Scientist: How does a small helical binder hold on to a site where hydrophobic side chains lie among charged ones, spread mostly over strands and loops? The target is a bacterial DUF493 domain-containing protein, and the minibinder has 78 residues.

Target sequence: MSGGKKQKLHLEYPCLWVYKVIGADHDEMKSAVQEIIRDRQCKISLSRQSETAKYIAMNVELTVESESHRTALYEALKAHRAIKLVL

Starting binder: SEDYFEKIADLAIKSDNPKKIAAVLAAAFDDDGFYEKLYNLIKSGDKEKAKELIRKKGKDYSDEFIEDAYKSLKSLLQ

Structure prediction before any mutation:
Amino acid sequence: MSGGKKQKLHLEYPCLWVYKVIGADHDEMKSAVQEIIRDRQCKISLSRQSETAKYIAMNVELTVESESHRTALYEALKAHRAIKLVL
Amino acid sequence: SEDYFEKIADLAIKSDNPKKIAAVLAAAFDDDGFYEKLYNLIKSGDKEKAKELIRKKGKDYSDEFIEDAYKSLKSLLQ
Repeated sequence: MSGGKKQKLHLEYPCLWVYKVIGADHDEMKSAVQEIIRDRQCKISLSRQSETAKYIAMNVELTVESESHRTALYEALKAHRAIKLVL
Repeated sequence: SEDYFEKIADLAIKSDNPKKIAAVLAAAFDDDGFYEKLYNLIKSGDKEKAKELIRKKGKDYSDEFIEDAYKSLKSLLQ
């Protein structure tokens, strides 16, 4: 798992996790995140935008329940065409 | 007006194996000075300084991971 925080450390679940996602369109990215993560407590925020607005970066924060849950969400985000990169 | 975050993100997205570059981006996500330094060091071929910069941001990165990240970035810039 290359994206996200300190992948080599043991995590105690449940824990708060932040995915950082990059894409080209804020509304499409937000829709993608909402489709994949149906948690009402999920917080989505604009983090940064490249100077030309070619790339938009968003933070996606939620409580993950297990390693399997965290990994499954990572793979789903990575696979969605609105999400170009999951950090 | 150069956007070095955009330049490195663009390379990560175009890479066949973006995993290592994405991790470097994650580690320095809010550090704009980092991206400029890294881009210029790789472009000038200063391998050891570039790897040291990556190591500084990646607390638990192995030497192998750092080497692979450098090689991936250099390959895409050359």

Colleague: It has to cover the greasy patches while leaving charged groups with partners or water. Every structure and binding effect here is computed, not measured. At the start, binder helix 1 lies against target Tyr55 and helix 2 against target Leu87. Each step changes the best design so far, and only improvements carry forward.

Scientist: True or false: with A26F+K59Q, the binder binds less well than at the start.

Colleague: True, predicted binding weakens. Binder Phe26 keeps alanine's contact with target Leu87 and reaches target Lys20, but binder Phe29 stops packing against target Arg48, which suggests crowding. Binder position 59 also loses a faint contact with target Lys6, so either change could be responsible.

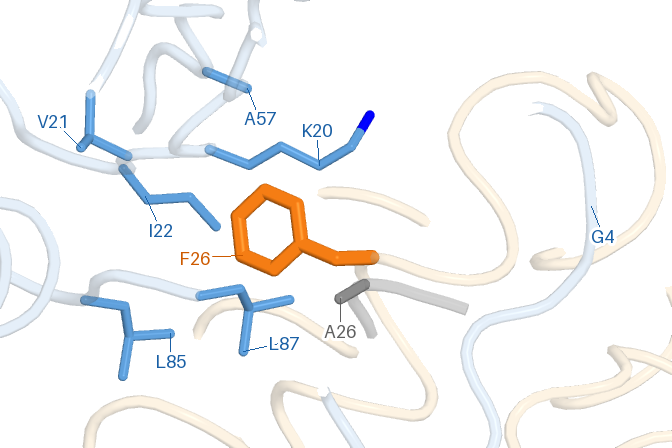
A26F is shown with the old side chain gray, the new one orange, and target residues including Lys20 and Leu87 blue. Throughout, dashed lines are the polar contacts of just the one model drawn; the description keeps to bonds found in a majority of the models.

Scientist: Does F5W+P18K leave binding unchanged?

Colleague: No, predicted binding goes up, and both changes stay. In binder helix 1, Phe5 rests against target Arg48, whereas the larger tryptophan also reaches target Ser50, Tyr55, Ile56 and Ala57. In helix 2, binder Lys18 settles against target Leu85, which proline only grazes. Both plausibly cover more surface, so the credit cannot be divided.

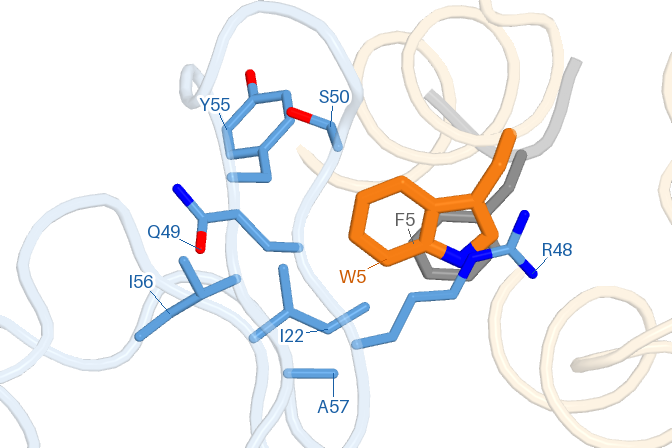
F5W is shown with target Arg48, Ser50, Tyr55, Ile56 and Ala57.

Scientist: Is K19E likely to hurt the interaction?

Colleague: No, it is predicted to stay about the same. Binder Lys19, in helix 2, brushes target Met1, while glutamate forms a salt bridge with target Lys78. Binder Ala12 also meets target Leu85. An exposed ion pair may barely repay the cost of shedding water. Lysine stays.

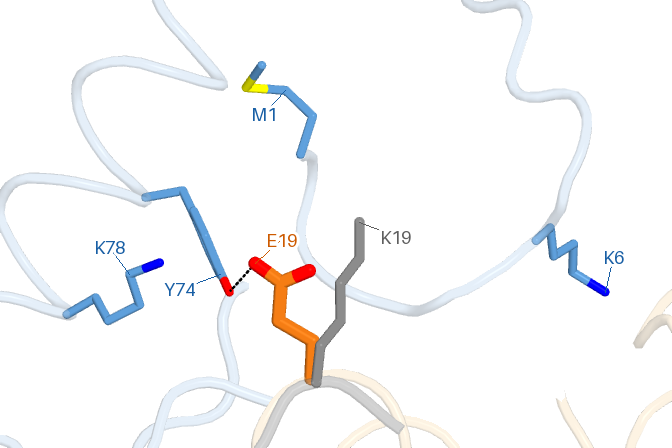
K19E is shown with target Met1, Tyr74 and Lys78.

Scientist: True or false: W5L+A26W binds less well than the best design so far.

Colleague: True, predicted binding is far weaker. No reliable bound arrangement emerges, so there are no new contacts to compare. Leucine may cover too little of the surface around target Arg48 and Tyr55, and tryptophan may be too bulky where alanine meets target Leu87.

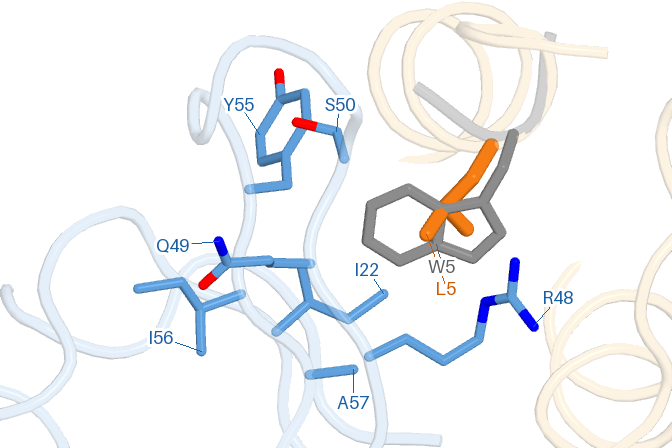
W5L is shown with target Arg48, Ser50 and Tyr55.

Scientist: Does D10Y+K18D leave binding where it is?

Colleague: No, computed binding goes down. Binder Asp10, in helix 1, makes a salt bridge to target Lys54 and a hydrogen bond to target Tyr55. Tyrosine loses both and keeps only the packing on that ring. The short aspartate at binder position 18 also lets go of target Leu85. Either loss could matter.

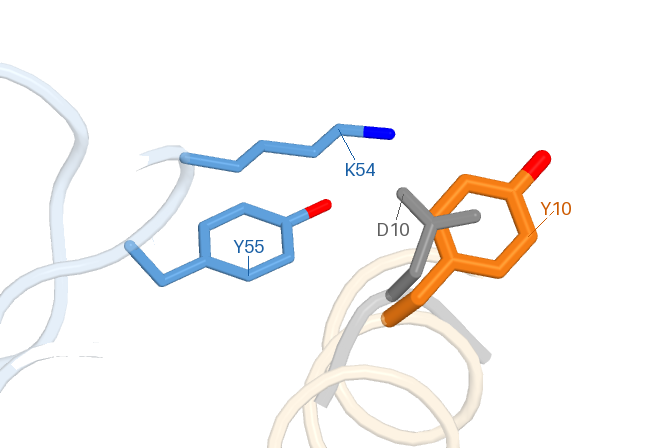
D10Y is shown with target Lys54 and Tyr55.

Scientist: Would W5F+G33E harm the interaction?

Colleague: No, it is expected to stay about level, so neither is kept. Binder Phe5 touches target Ile22 and Arg48 but gives up tryptophan's other partners, while binder Ala12 gains target Leu85. Binder position 33, in helix 3, has no lasting contact either way. The changes may be neutral or may offset each other.

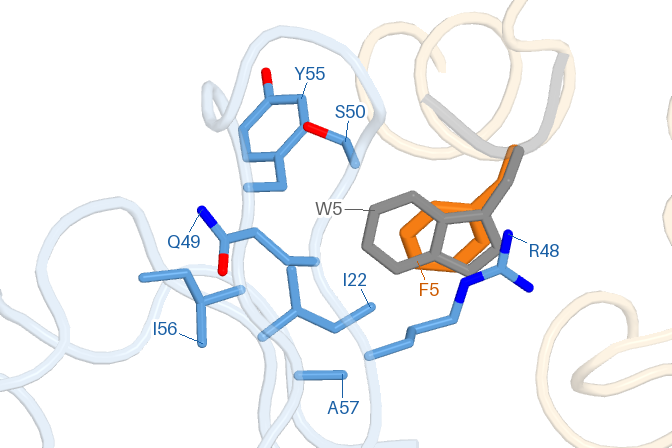
W5F is shown with target Ile22, Arg48 and Tyr55.

Scientist: True or false: with G33E+A69I, the binder no longer holds the target as well.

Colleague: False, it is predicted to bind better, and both carry forward. Neither binder position, in helices 3 and 5, steadily touches the target before or after, so contacts do not explain this. Replacing glycine might steady a helix, and isoleucine might improve internal packing.

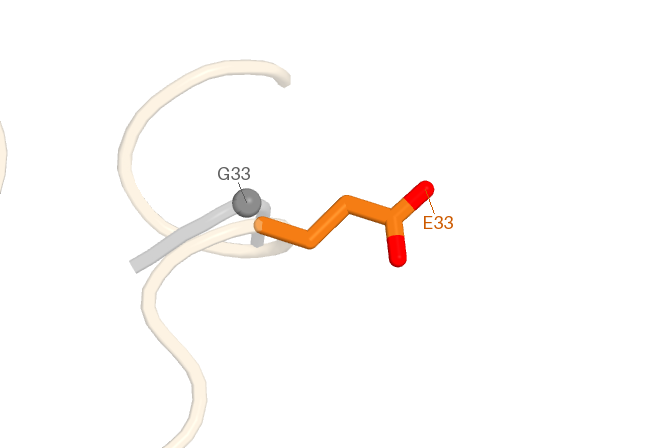
G33E is shown with no target residue near enough to draw.

Scientist: Is binding the same after A9V?

Colleague: No, modelled binding rises, and valine is kept. Binder Ala9, in helix 1, scarcely reaches target Tyr55, but valine nestles against both that ring and target Ile22. Its extra methyl groups probably fill a hydrophobic gap. Binder Ala12 and Ile13 gain packing against target Leu85 as binder Ala22 loses it, and binder Phe65 leaves target Gly4.

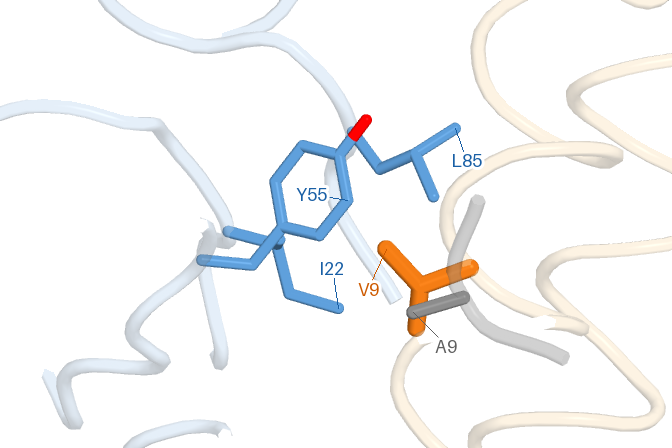
A9V is shown with target Ile22, Tyr55 and Leu85.

Scientist: Is W5F, now on its own, likely to hurt?

Colleague: Yes, the prediction is weaker binding. Phenylalanine retains target Arg48 but loses target Ser50, Tyr55 and Ala57, suggesting that tryptophan's breadth matters. The earlier tie could reflect compensation by G33E, or different surroundings when binder position 9 is alanine.

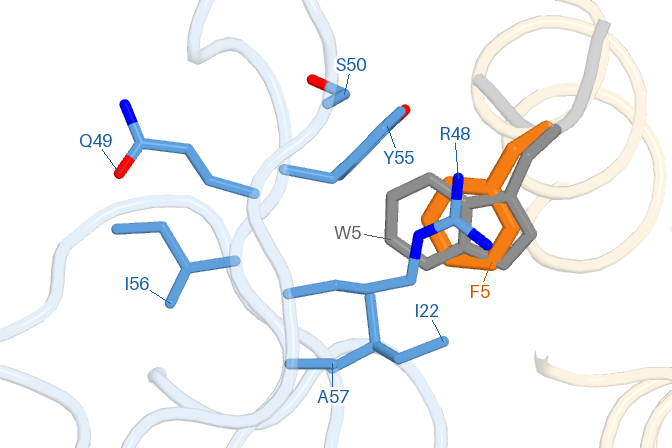
W5F is shown with target Arg48, Ser50, Tyr55 and Ala57.

Scientist: True or false: K19E weakens the best design so far.

Colleague: False, it is predicted to bind about as well. Glutamate trades a glancing contact with target Tyr74 for the salt bridge to target Lys78. Again the bridge brings no clear benefit, perhaps because water competes for both charges, and lysine remains.

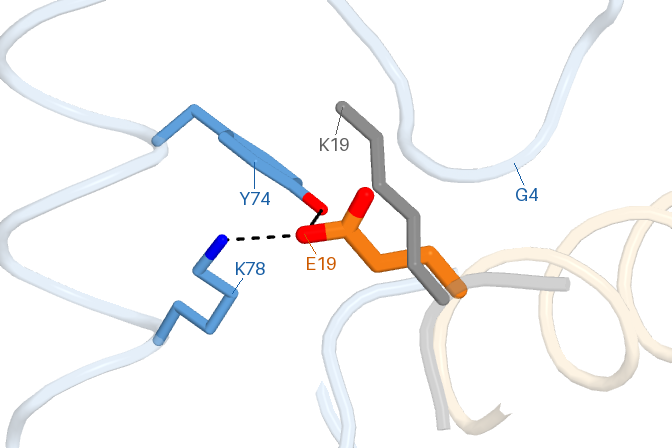
K19E is shown with target Tyr74 and Lys78.

Scientist: Does L25I leave binding unchanged?

Colleague: Yes, essentially unchanged in the prediction, so leucine stays. Both side chains lean from binder helix 2 onto target Leu87. They share size and hydrophobicity, and this contact seems indifferent to where they branch.

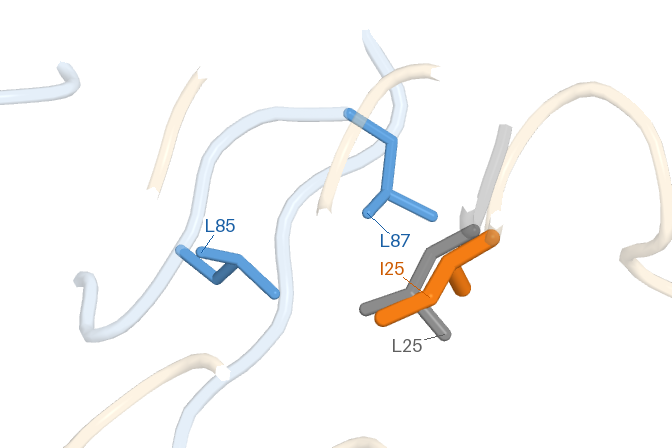
L25I is shown with target Leu85 and Leu87.

Scientist: Is K19R likely to damage the interaction?

Colleague: No, predicted binding holds about steady, and the change is not kept. Arginine lies more fully against target Tyr74 than lysine does, but puts its positive charge near target Lys78. Packing and repulsion may cancel, or this binder position may simply contribute little.

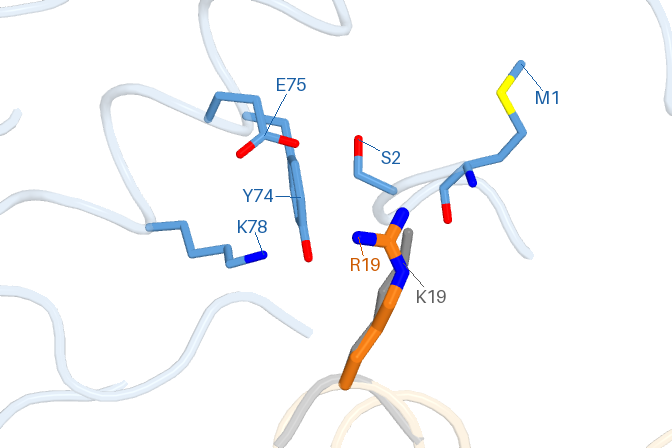
K19R is shown with target Tyr74, Glu75 and Lys78.

Scientist: True or false: with D3A, binding falls short of the best design so far.

Colleague: True, it is computed to bind less well. Binder Asp3, in the opening loop, sits against target Ser50 and Glu51 and hydrogen-bonds to the latter's backbone. Alanine only skims target Glu51. Those contacts apparently outweigh the repulsion between the two acids.

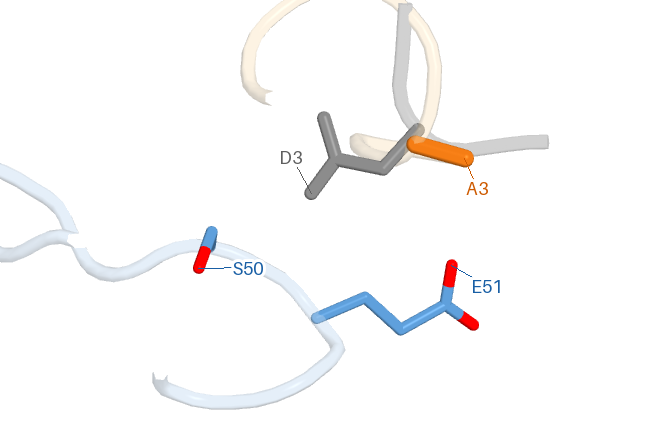
D3A is shown with target Ser50 and Glu51.

Scientist: Does binding stay the same with F29S?

Colleague: Yes, it is predicted to be about the same, so phenylalanine remains. From its loop, binder Phe29 contacts target Lys20, Ser47, Arg48, Ala57 and Leu87, with a backbone hydrogen bond to that arginine. Serine hardly reaches target Arg48, but binder Asp3 and Asp30 gain salt bridges to it, which may make up for the loss.

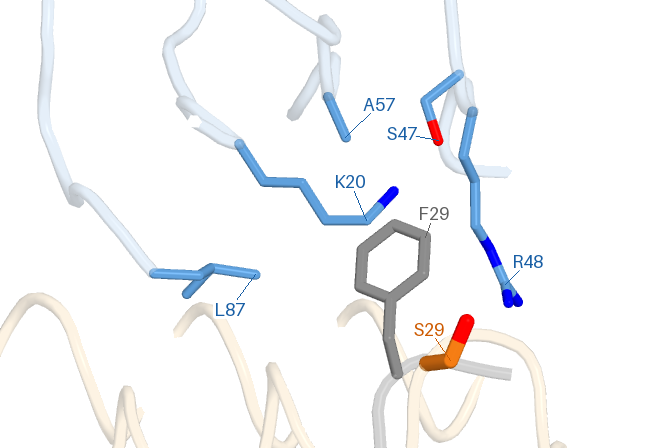
F29S is shown with target Lys20, Ser47, Arg48, Ala57 and Leu87.

Scientist: Would K59P hurt the interaction?

Colleague: No, little difference is expected, and it is set aside. Neither lysine nor proline makes a persistent target contact here, and this binder loop seems to tolerate proline's rigidity.

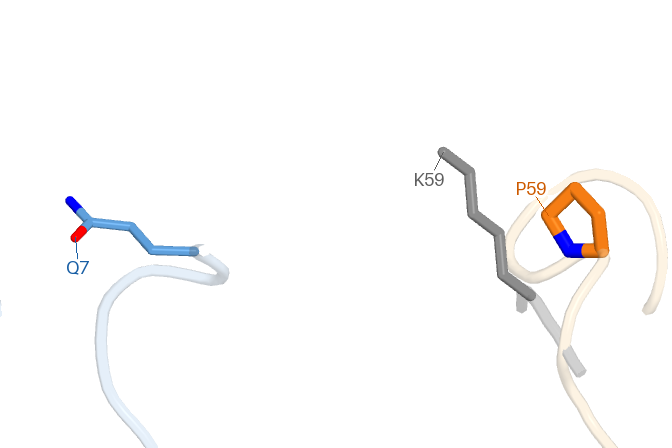
K59P is shown with target Gln7.

Scientist: True or false: W5M loosens the binder's hold.

Colleague: True, predicted binding drops. Methionine keeps target Arg48 but loses target Ser50, Tyr55 and Ala57, although binder Phe65 regains target Gly4. A slim, flexible side chain probably cannot stand in for the broad indole ring.

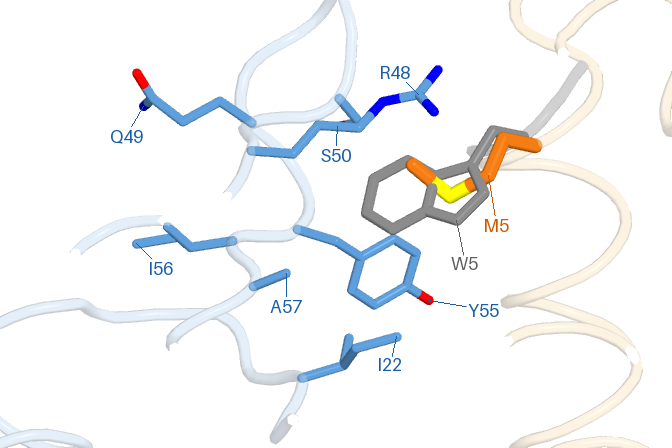
W5M is shown with target Arg48, Ser50, Tyr55 and Ala57.

Scientist: Does A22R+F29Y leave binding unchanged?

Colleague: No, predicted binding falls sharply. Binder Arg22, in helix 2, keeps alanine's contact with target Leu87 and adds hydrogen bonds to target Tyr74 and the backbone of target Val86. Binder Tyr29 keeps the ring's packing and hydrogen-bonds to target Ser47, but loses the backbone bond to target Arg48. Binder Ala12 also leaves target Leu85. These contacts do not readily explain so large a fall. Burying polar groups may be costly, but neither change is isolated.

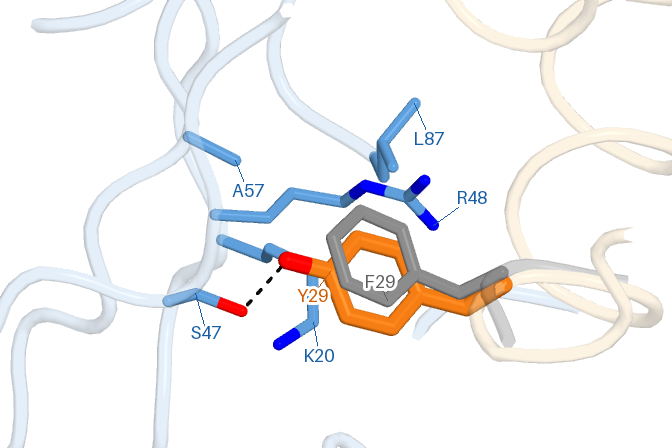
F29Y is shown with target Lys20, Ser47, Arg48, Ala57 and Leu87.

Scientist: Which design is best overall?

Colleague: The one carrying F5W+A9V+P18K+G33E+A69I. It is predicted to bind far better than the start, with a confidently modelled interface.

Final binder: SEDYWEKIVDLAIKSDNKKKIAAVLAAAFDDDEFYEKLYNLIKSGDKEKAKELIRKKGKDYSDEFIEDIYKSLKSLLQ

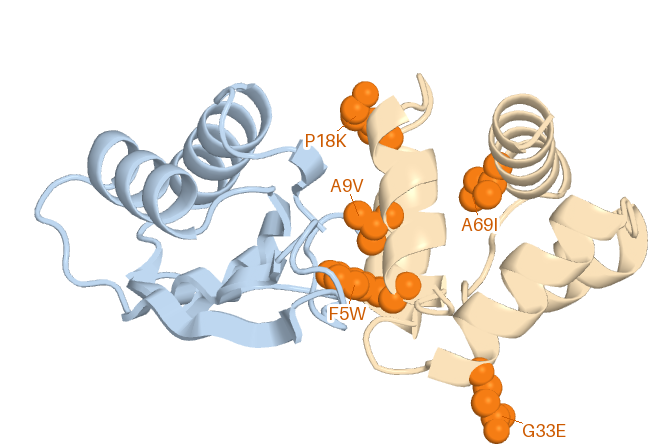
The final complex shows the target in pale blue, the binder in pale orange, and side chains that differ from the start as orange spheres.

Scientist: What does this target want from a binder?

Colleague: The predictions favor a first helix with broad tryptophan at position 5, spanning target Arg48 and Tyr55, and compact valine at 9, against target Ile22 and Tyr55. Acidic hydrogen-bonding residues border them: binder Asp3 at the backbone of target Glu51, binder Glu6 at target Ser50 and Thr52, and binder Asp10 at target Lys54 and Tyr55.

Binder Ala12, Ile13 and Lys18 cover target Leu85, while small or aliphatic residues at binder 22, 25 and 26 cover target Leu87. Binder Phe29 and Asp32 engage target Arg48, though serine is tolerated at 29. Away from the interface, binder Glu33 and Ile69 are favored as a pair.

The predictions argue against shrinking binder Trp5 or stripping the acid from binder Asp3. Less certainly, since they come in pairs, they disfavor large rings at binder 26, D10Y+K18D and A22R+F29Y. An added salt bridge or hydrogen bond does not by itself promise stronger predicted binding.